Mutations in a minibinder against a DUF5667 domain-containing protein

The target is a DUF5667 domain-containing protein from Nitrososphaerota.

Target sequence: MIITKRAWTVYIAIILAPTAIYDLKNGYAQNGYTHENETNQTEVKSNKYVEYLQNTRNLLNQSLAEYKNANFTGAEELAITAYLDNFEYVEHQIEKNGSHSLVEDIEHMMREKLRDMIKEKASQTDVYLHINATDAKLVEAINLVNGTK

Starting binder sequence: MSESQRRANEALLREARRLAGRPGVPLDARTRRALYRAVERIVRMPGVSLAAKIAALKIILEAVPKEDPDGSGKDRRLRRRLRERIAELRAAQ

Here is the predicted structure of the unmutated complex.
């Protein structure tokens, strides 16, 4: 069981299953066939994309507020939520409208730069300026997916 | 939750985040196994809050590539299963 490949698939099976044992093969996602929701998410949800982007902006502002209160764990969790639960769902739509670089910029600013700044406890001013720059990019994304410029 | 317990939970998550490295940078197989083991420990630890378990699962979710380099769909399916598990934990609150 300590063989490298088999060991990590066991860990994943335990992580994913509250009681059931999915370990039968590494194809555990394939048999619970209700996936493709990611594909369906990106198809026809134009008003939903603006909502996701506005949620992203709101969560980043909340992250800044927590940061100013020295709640660094809360600030980091809000930044993670802003990306994983909101912006990531819009990435494909932004790319379909021809702006792969906008996706890369926002992803880098949210997943890498902001996260590093929080971990290193950068000054409140630096975090504020970075969130403002990120917000401007998010407004660009809203305009792109909304078609109202 | 006491201050000591909160700091301990944060230390466990910080170690898992250290193993995950930077988002967007692939992990080698040894580091990936260590990360999955660390998260498995957090998820199974008595007294760890649902919020901390969810945070631990998100660390893996950030570390898994969004697109499979070989087109297999394996990483995409793992990310979907992780999101399903997080949703289950949120519903159990």
């Amino acid at each position: 069981m300590i063989i490298t490949k088999r060991a990590w698939t066991v860990y994943i099976a335990i992580i994913l299953a509250p009681t059931a044992i999915y370990d039968l093969k590494n194809g555990y996602a394939q048999n619970g066939y209700t996936h493709e929701n990611e594909t369906n998410q990106t198809e026809v949800k134009s008003n939903k994309y603006v909502e996701y982007l506005q949620n992203t902006r709101n969560l980043l502002n909340q992250s800044l507020a927590e940061y100013k209160n020295a709640n660094f764990t809360g600030a980091e969790e809000l930044a993670i939520t802003a990306y994983l639960d909101n912006f990531e769902y819009v990435e494909h739509q932004i790319e379909k409208n021809g702006s792969h670089s906008l996706v890369e910029d926002i992803e880098h600013m949210m997943r890498e730069k902001l996260r590093d700044m929080i971990k290193e406890k950068a000054s409140q001013t630096d975090v504020y300026l970075h969130i403002n720059a990120t917000d401007a990019k998010l407004v660009e994304a809203i305009n792109l997916v909304n078609g109202t410029k | 939750m006491s201050e000591s317990q909160r700091r301990a939970n944060e230390a466990l998550l910080r170690e898992a985040r250290r193993l995950a490295g930077r988002p967007g940078v692939p992990l080698d197989a040894r580091t990936r196994r260590a990360l999955y083991r660390a998260v498995e420990r957090i998820v199974r630890m008595p007294g760890v809050s649902l919020a901390a378990k969810i945070a631990a699962l998100k660390i893996i979710l950030e570390a898994v590539p969004k697109e499979d380099p070989d087109g297999s769909g394996k990483d995409r399916r793992l990310r979907r299963r992780l999101r399903e598990r997080i949703a289950e934990l949120r519903a159990a609150q």

All structures and binding effects described here are computed, and however reasonable they look, none has been measured.

1. The starting binder is the first reference, meaning the best design so far. What does I60→T, in its third helix, do? Prediction: Affinity falls, and the starting binder remains the reference. I60 has no lasting contact with the target, yet the variant cannot be placed on the target reliably. A smaller, polar threonine may give less support to the binder's own fold.

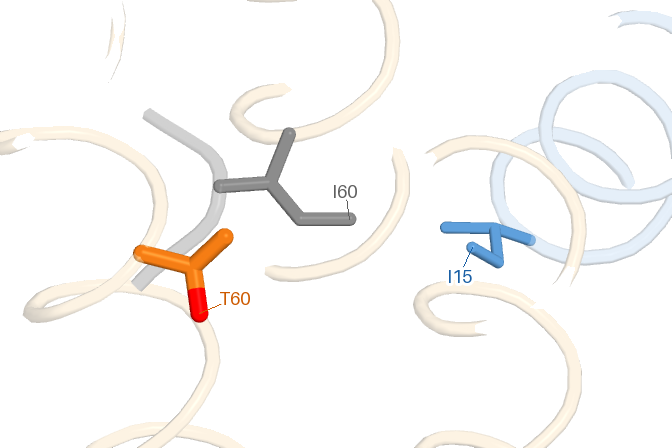
Binder I60→T overlaid on the reference pose near target I15, with the old side chain in gray, the new one in orange and target residues in blue. Each close-up shows one of several predicted models, with close polar atoms joined by dashes; only those that persist from model to model count as bonds in the text.

2. What follows from E67→K, in the loop after the binder's third helix? Prediction: Computed binding goes up, and this variant becomes the reference. Neither side chain holds a contact with the target, but the binder moves, bringing its P23 against target R115 and its K66 into a salt bridge with target E88. A more positive loop may suit this acid-rich part of the target.

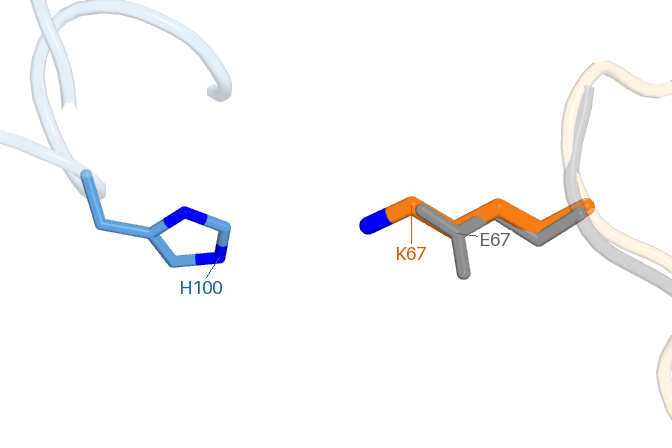
Binder E67→K near target H100, with the old binder overlaid on the new pose.

3. How does R17→A, in the binder's first helix, compare with the reference? Prediction: The mutation is predicted to be deleterious and is dropped. R17 lies against target E76, with which it forms a salt bridge in the starting design. The alanine variant has no dependable placement, probably because a methyl group offers neither the reach nor the charge to engage that acid.

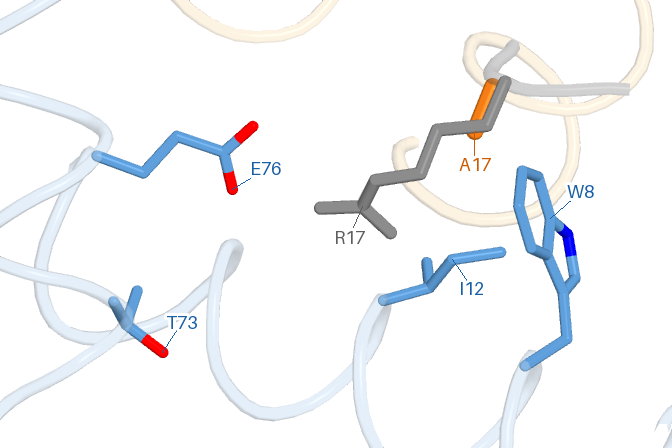
Binder R17→A with target W8, I12, T73 and E76.

4. What is the effect of K66→V, in the loop after the binder's third helix? Prediction: A large predicted loss, so the lysine stays. K66 hydrogen-bonds to target Y83, rests against E88 and forms salt bridges with E88 and E91. With valine the arrangement of the complex becomes uncertain. A short, uncharged side chain can supply none of those polar interactions, which likely accounts for the loss.

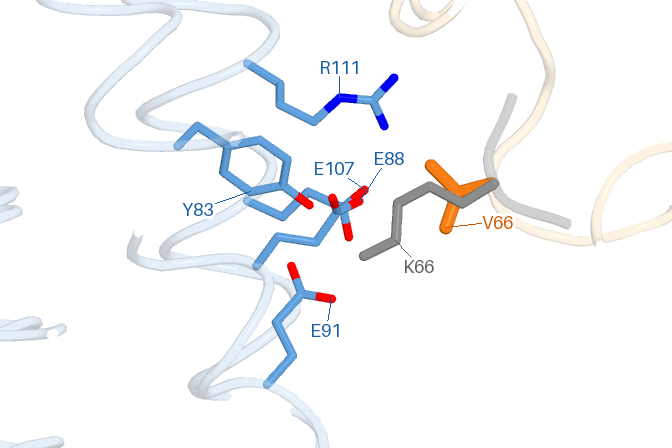
Binder K66→V overlaid on the reference pose, with target Y83, E88, E91, E107 and R111.

5. What happens with Q93→S, at the binder's C-terminus? Prediction: The mutation is predicted to be neutral, and the reference is unchanged. The binder adjusts its position, but neither glutamine nor serine engages the target consistently. Exchanging polar residues at the end of a chain plausibly disturbs little.

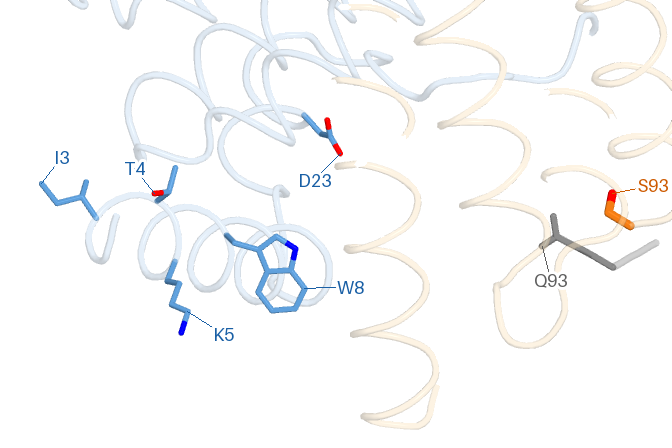
Binder Q93→S with target I3, T4, K5, W8 and D23.

6. How does the binder fare with K58→Y, in its third helix? Prediction: Predicted affinity falls, and tyrosine is not kept. The lysine lies across target I80 and L84, hydrogen-bonds to T81 and pairs with D85. Its flexible carbon chain and charged tip suit a hydrophobic patch with a polar rim. The variant yields no trustworthy complex, perhaps because a rigid, neutral ring cannot serve both surfaces.

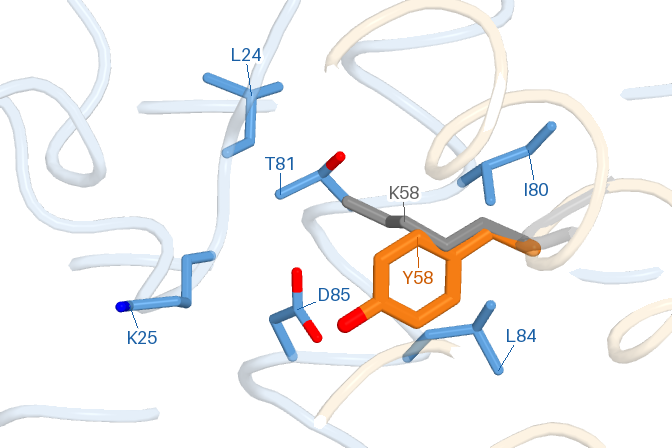
Binder K58→Y overlaid on the reference pose, with target L24, K25, I80, T81, L84 and D85.

7. What does R17→P do in the binder's first helix? Prediction: Computed binding goes down sharply, and R17 is retained. As with alanine, the side chain that meets target E76 is gone and the binder's placement is unresolved. Proline also lacks the backbone NH needed for helical hydrogen bonding, so a distorted helix could explain the heavier penalty.

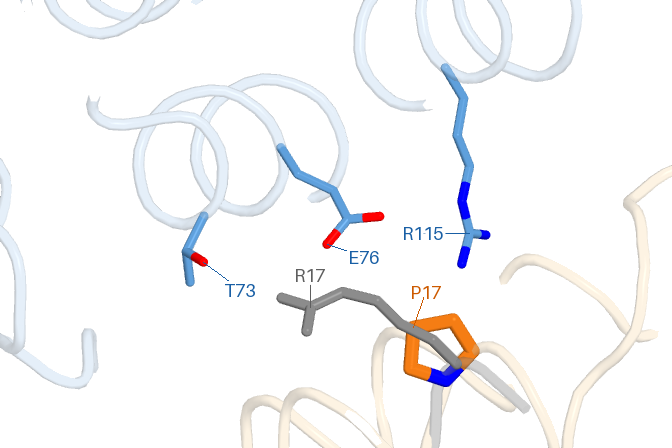
Binder R17→P overlaid on the reference pose, with target T73, E76 and R115.

8. What comes of V64→D, just past the binder's third helix? Prediction: The mutation is predicted to be severely damaging and is discarded. V64 only grazes target R111, and although aspartate could in principle pair with arginine, no credible complex emerges. So light a contact does not explain the result. Valine may instead hold the binder's loop in shape, or a new negative charge may be unwelcome so close to K66.

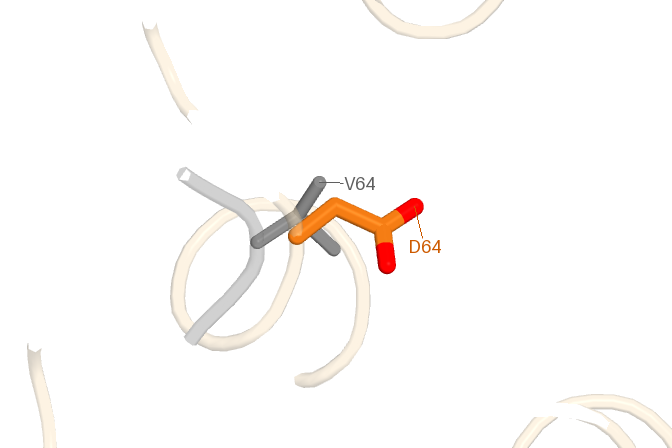
Binder V64→D overlaid on the reference pose, with no target residue near enough to draw.

9. What is the result of R6→E, early in the binder's first helix? Prediction: Computed binding is essentially unchanged, and the reference stands. Position 6 stays out of the interface with either residue, which probably explains why even a reversal of charge is tolerated.

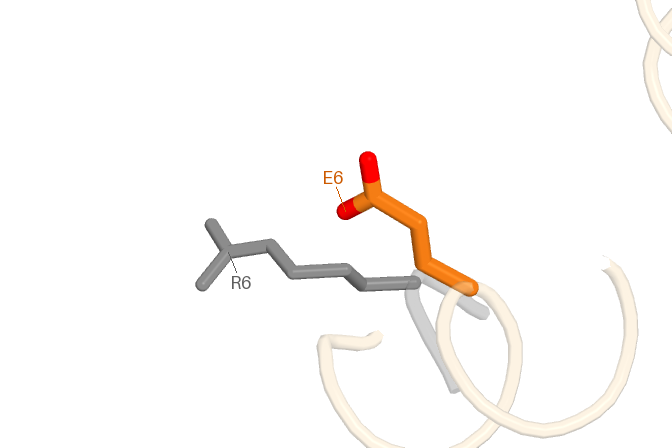
Binder R6→E, with the old binder overlaid on the new pose and no target residue in range.

10. How does K58→R, in the binder's third helix, compare? Prediction: A predicted loss, leaving lysine in place. Arginine keeps the hydrogen bond to target T81 and the salt bridge to D85, but no longer lies against I80 and L84. The binder also moves, and its K66 loses its close fit against target E88. Together with the tyrosine variant, this suggests that position 58 needs both the charge and the slender shape of lysine.

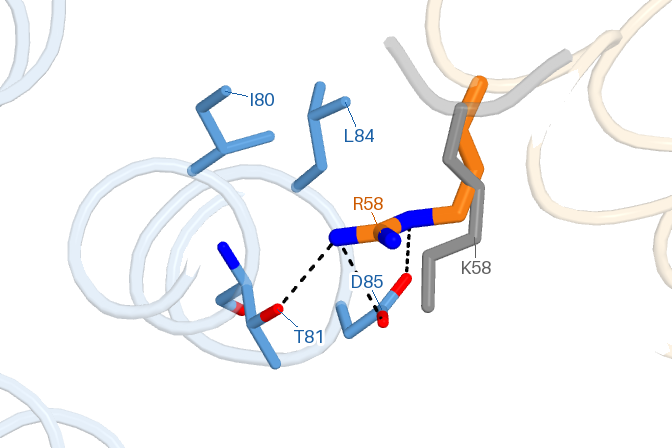
Binder K58→R with target I80, T81, L84 and D85, the old binder overlaid on the new pose.

11. What follows from A92→L, at the end of the binder's fourth helix? Prediction: The mutation is predicted to be tolerated, with no real gain, and is not carried forward. Neither residue makes a persistent contact with the target. The binder resettles with its E62 against target R111 and R115, so added contacts evidently need not raise predicted affinity.

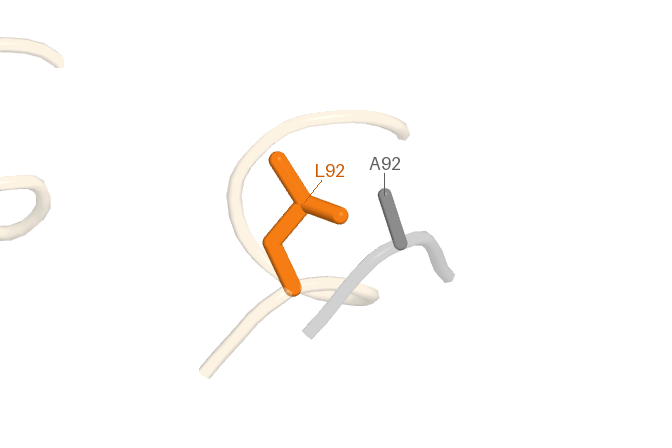
Binder A92→L, with no target residue near enough to show.

12. What is the effect of A20→L, in the binder's first helix? Prediction: Computed binding goes down, so alanine stays. A20 has no regular contact with the target, whereas leucine brushes target E76, R115 and K119, and the binder adopts a different orientation. A bulky hydrophobic group probably fits poorly among these charged residues and displaces the binder.

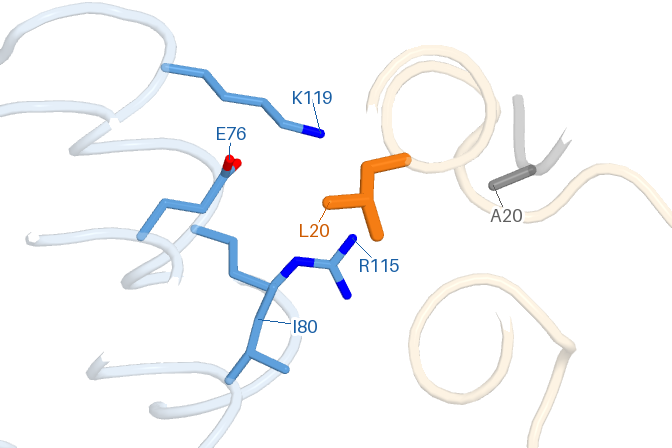
Binder A20→L with target E76, I80, R115 and K119, the old binder overlaid on the new pose.

13. What happens with R37→E, in the binder's second helix? Prediction: Predicted affinity rises, and the variant takes over as the reference, carrying K67 with it. Position 37 is outside the interface before and after. The binder moves, and its P23 gives up the contact with target R115. The contacts do not explain the gain, though glutamate might ease repulsion within this arginine-rich binder.

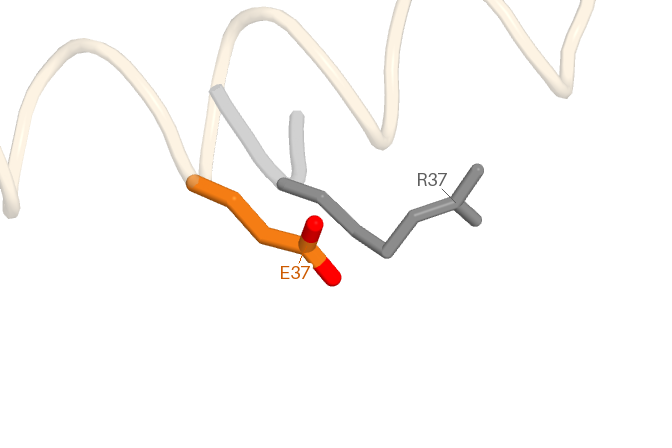
Binder R37→E, with no target residue within drawing range.

14. How does the binder fare with R79→E, in its fourth helix? Prediction: The mutation is predicted to be strongly deleterious and is rejected. R79 forms a salt bridge with target E88, while also sitting near the like charge of target R111. The glutamate variant cannot be positioned with any certainty. Setting an acid opposite E88 seems to cost far more than could be recovered from R111.

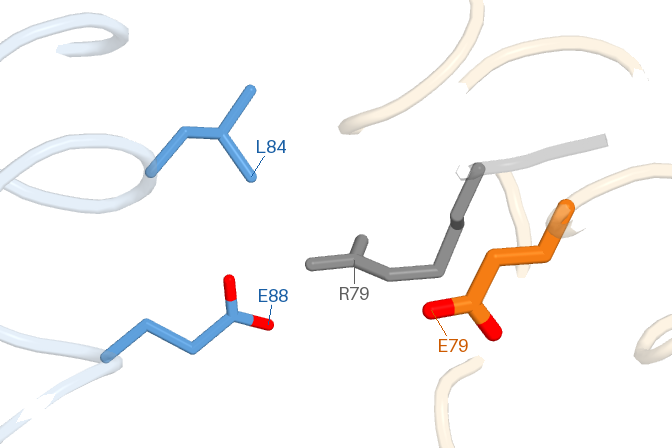
Binder R79→E with target L84 and E88.

15. What does D75→N, in the binder's fourth helix, do? Prediction: A predicted gain, and N75 joins E37 and K67 in the new reference. The binder's position changes somewhat, but neither residue maintains a contact with the target, so the contacts give no explanation. Asparagine removes a negative charge while keeping a similar size, which might help at a distance from the target's acidic surface.

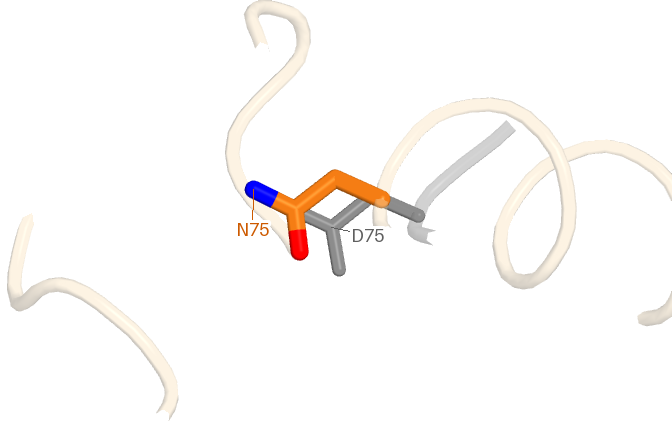
Binder D75→N, with no target residue close enough to appear.

16. What comes of making V39→T in the binder's second helix together with E62→S in its third? Prediction: The pair is predicted to be advantageous, and both mutations are kept. Position 39 does not engage the target with either residue. E62 lies against target I80, L84, R111 and R115, with a backbone hydrogen bond to R111 and a salt bridge to R115. Serine keeps the I80 and L84 contacts and the backbone bond, and now hydrogen-bonds to R115. As the binder moves, its R17 gains a salt bridge with target E77 but no longer rests against E76, while its K66 loses the hydrogen bond to target Y83 and the salt bridge to E88. Serine may fit more easily beside the hydrophobic patch, but neither mutation is tried alone, so the credit cannot be assigned.

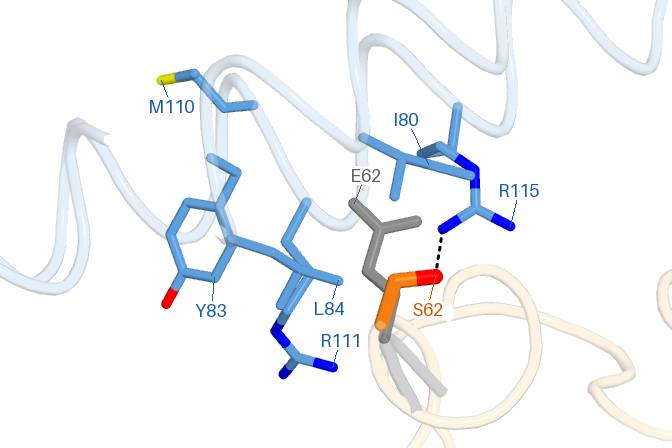
Binder E62→S with target I80, Y83, L84, M110, R111 and R115.

Variant 16 is the best design overall. It carries R37→E, V39→T, E62→S, E67→K and D75→N, its modelled interface is confident, and its predicted affinity is far above that of the starting binder.

Final binder sequence: MSESQRRANEALLREARRLAGRPGVPLDARTRRALYEATERIVRMPGVSLAAKIAALKIILSAVPKKDPDGSGKNRRLRRRLRERIAELRAAQ

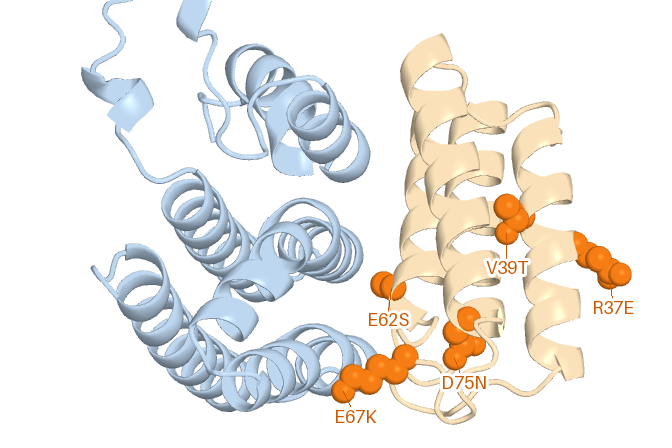
The whole final complex, with the target in pale blue, the binder in pale orange and the side chains that differ from the start as orange spheres.

The predictions favor a binder that covers target I80 and L84 with its third helix and surrounds that patch with positive charge. Binder K58, I59, L61 and S62 provide the cover. Lysine is preferred at 58, where it also reaches target T81 and D85. Serine at 62, assessed only alongside T39, hydrogen-bonds to target R111 and R115.

Around this center, long basic side chains meet the target's acids. Binder R17 pairs with target E76 and E77, K66 with E91, and R79 with E88, and every replacement tried at these positions lowers computed binding. In the final model, binder K67 also pairs with target E104. Binder R22, R83 and R90 pair with target D116, E88 and D85 respectively, although their importance is untested.

The predictions argue against removing or reversing the charges at binder positions 17, 66 and 79, placing tyrosine or arginine at 58, putting proline in the first helix, or crowding position 20 with leucine. They also favor keeping hydrophobic I60 and V64, which appear to matter despite little or no contact with the target.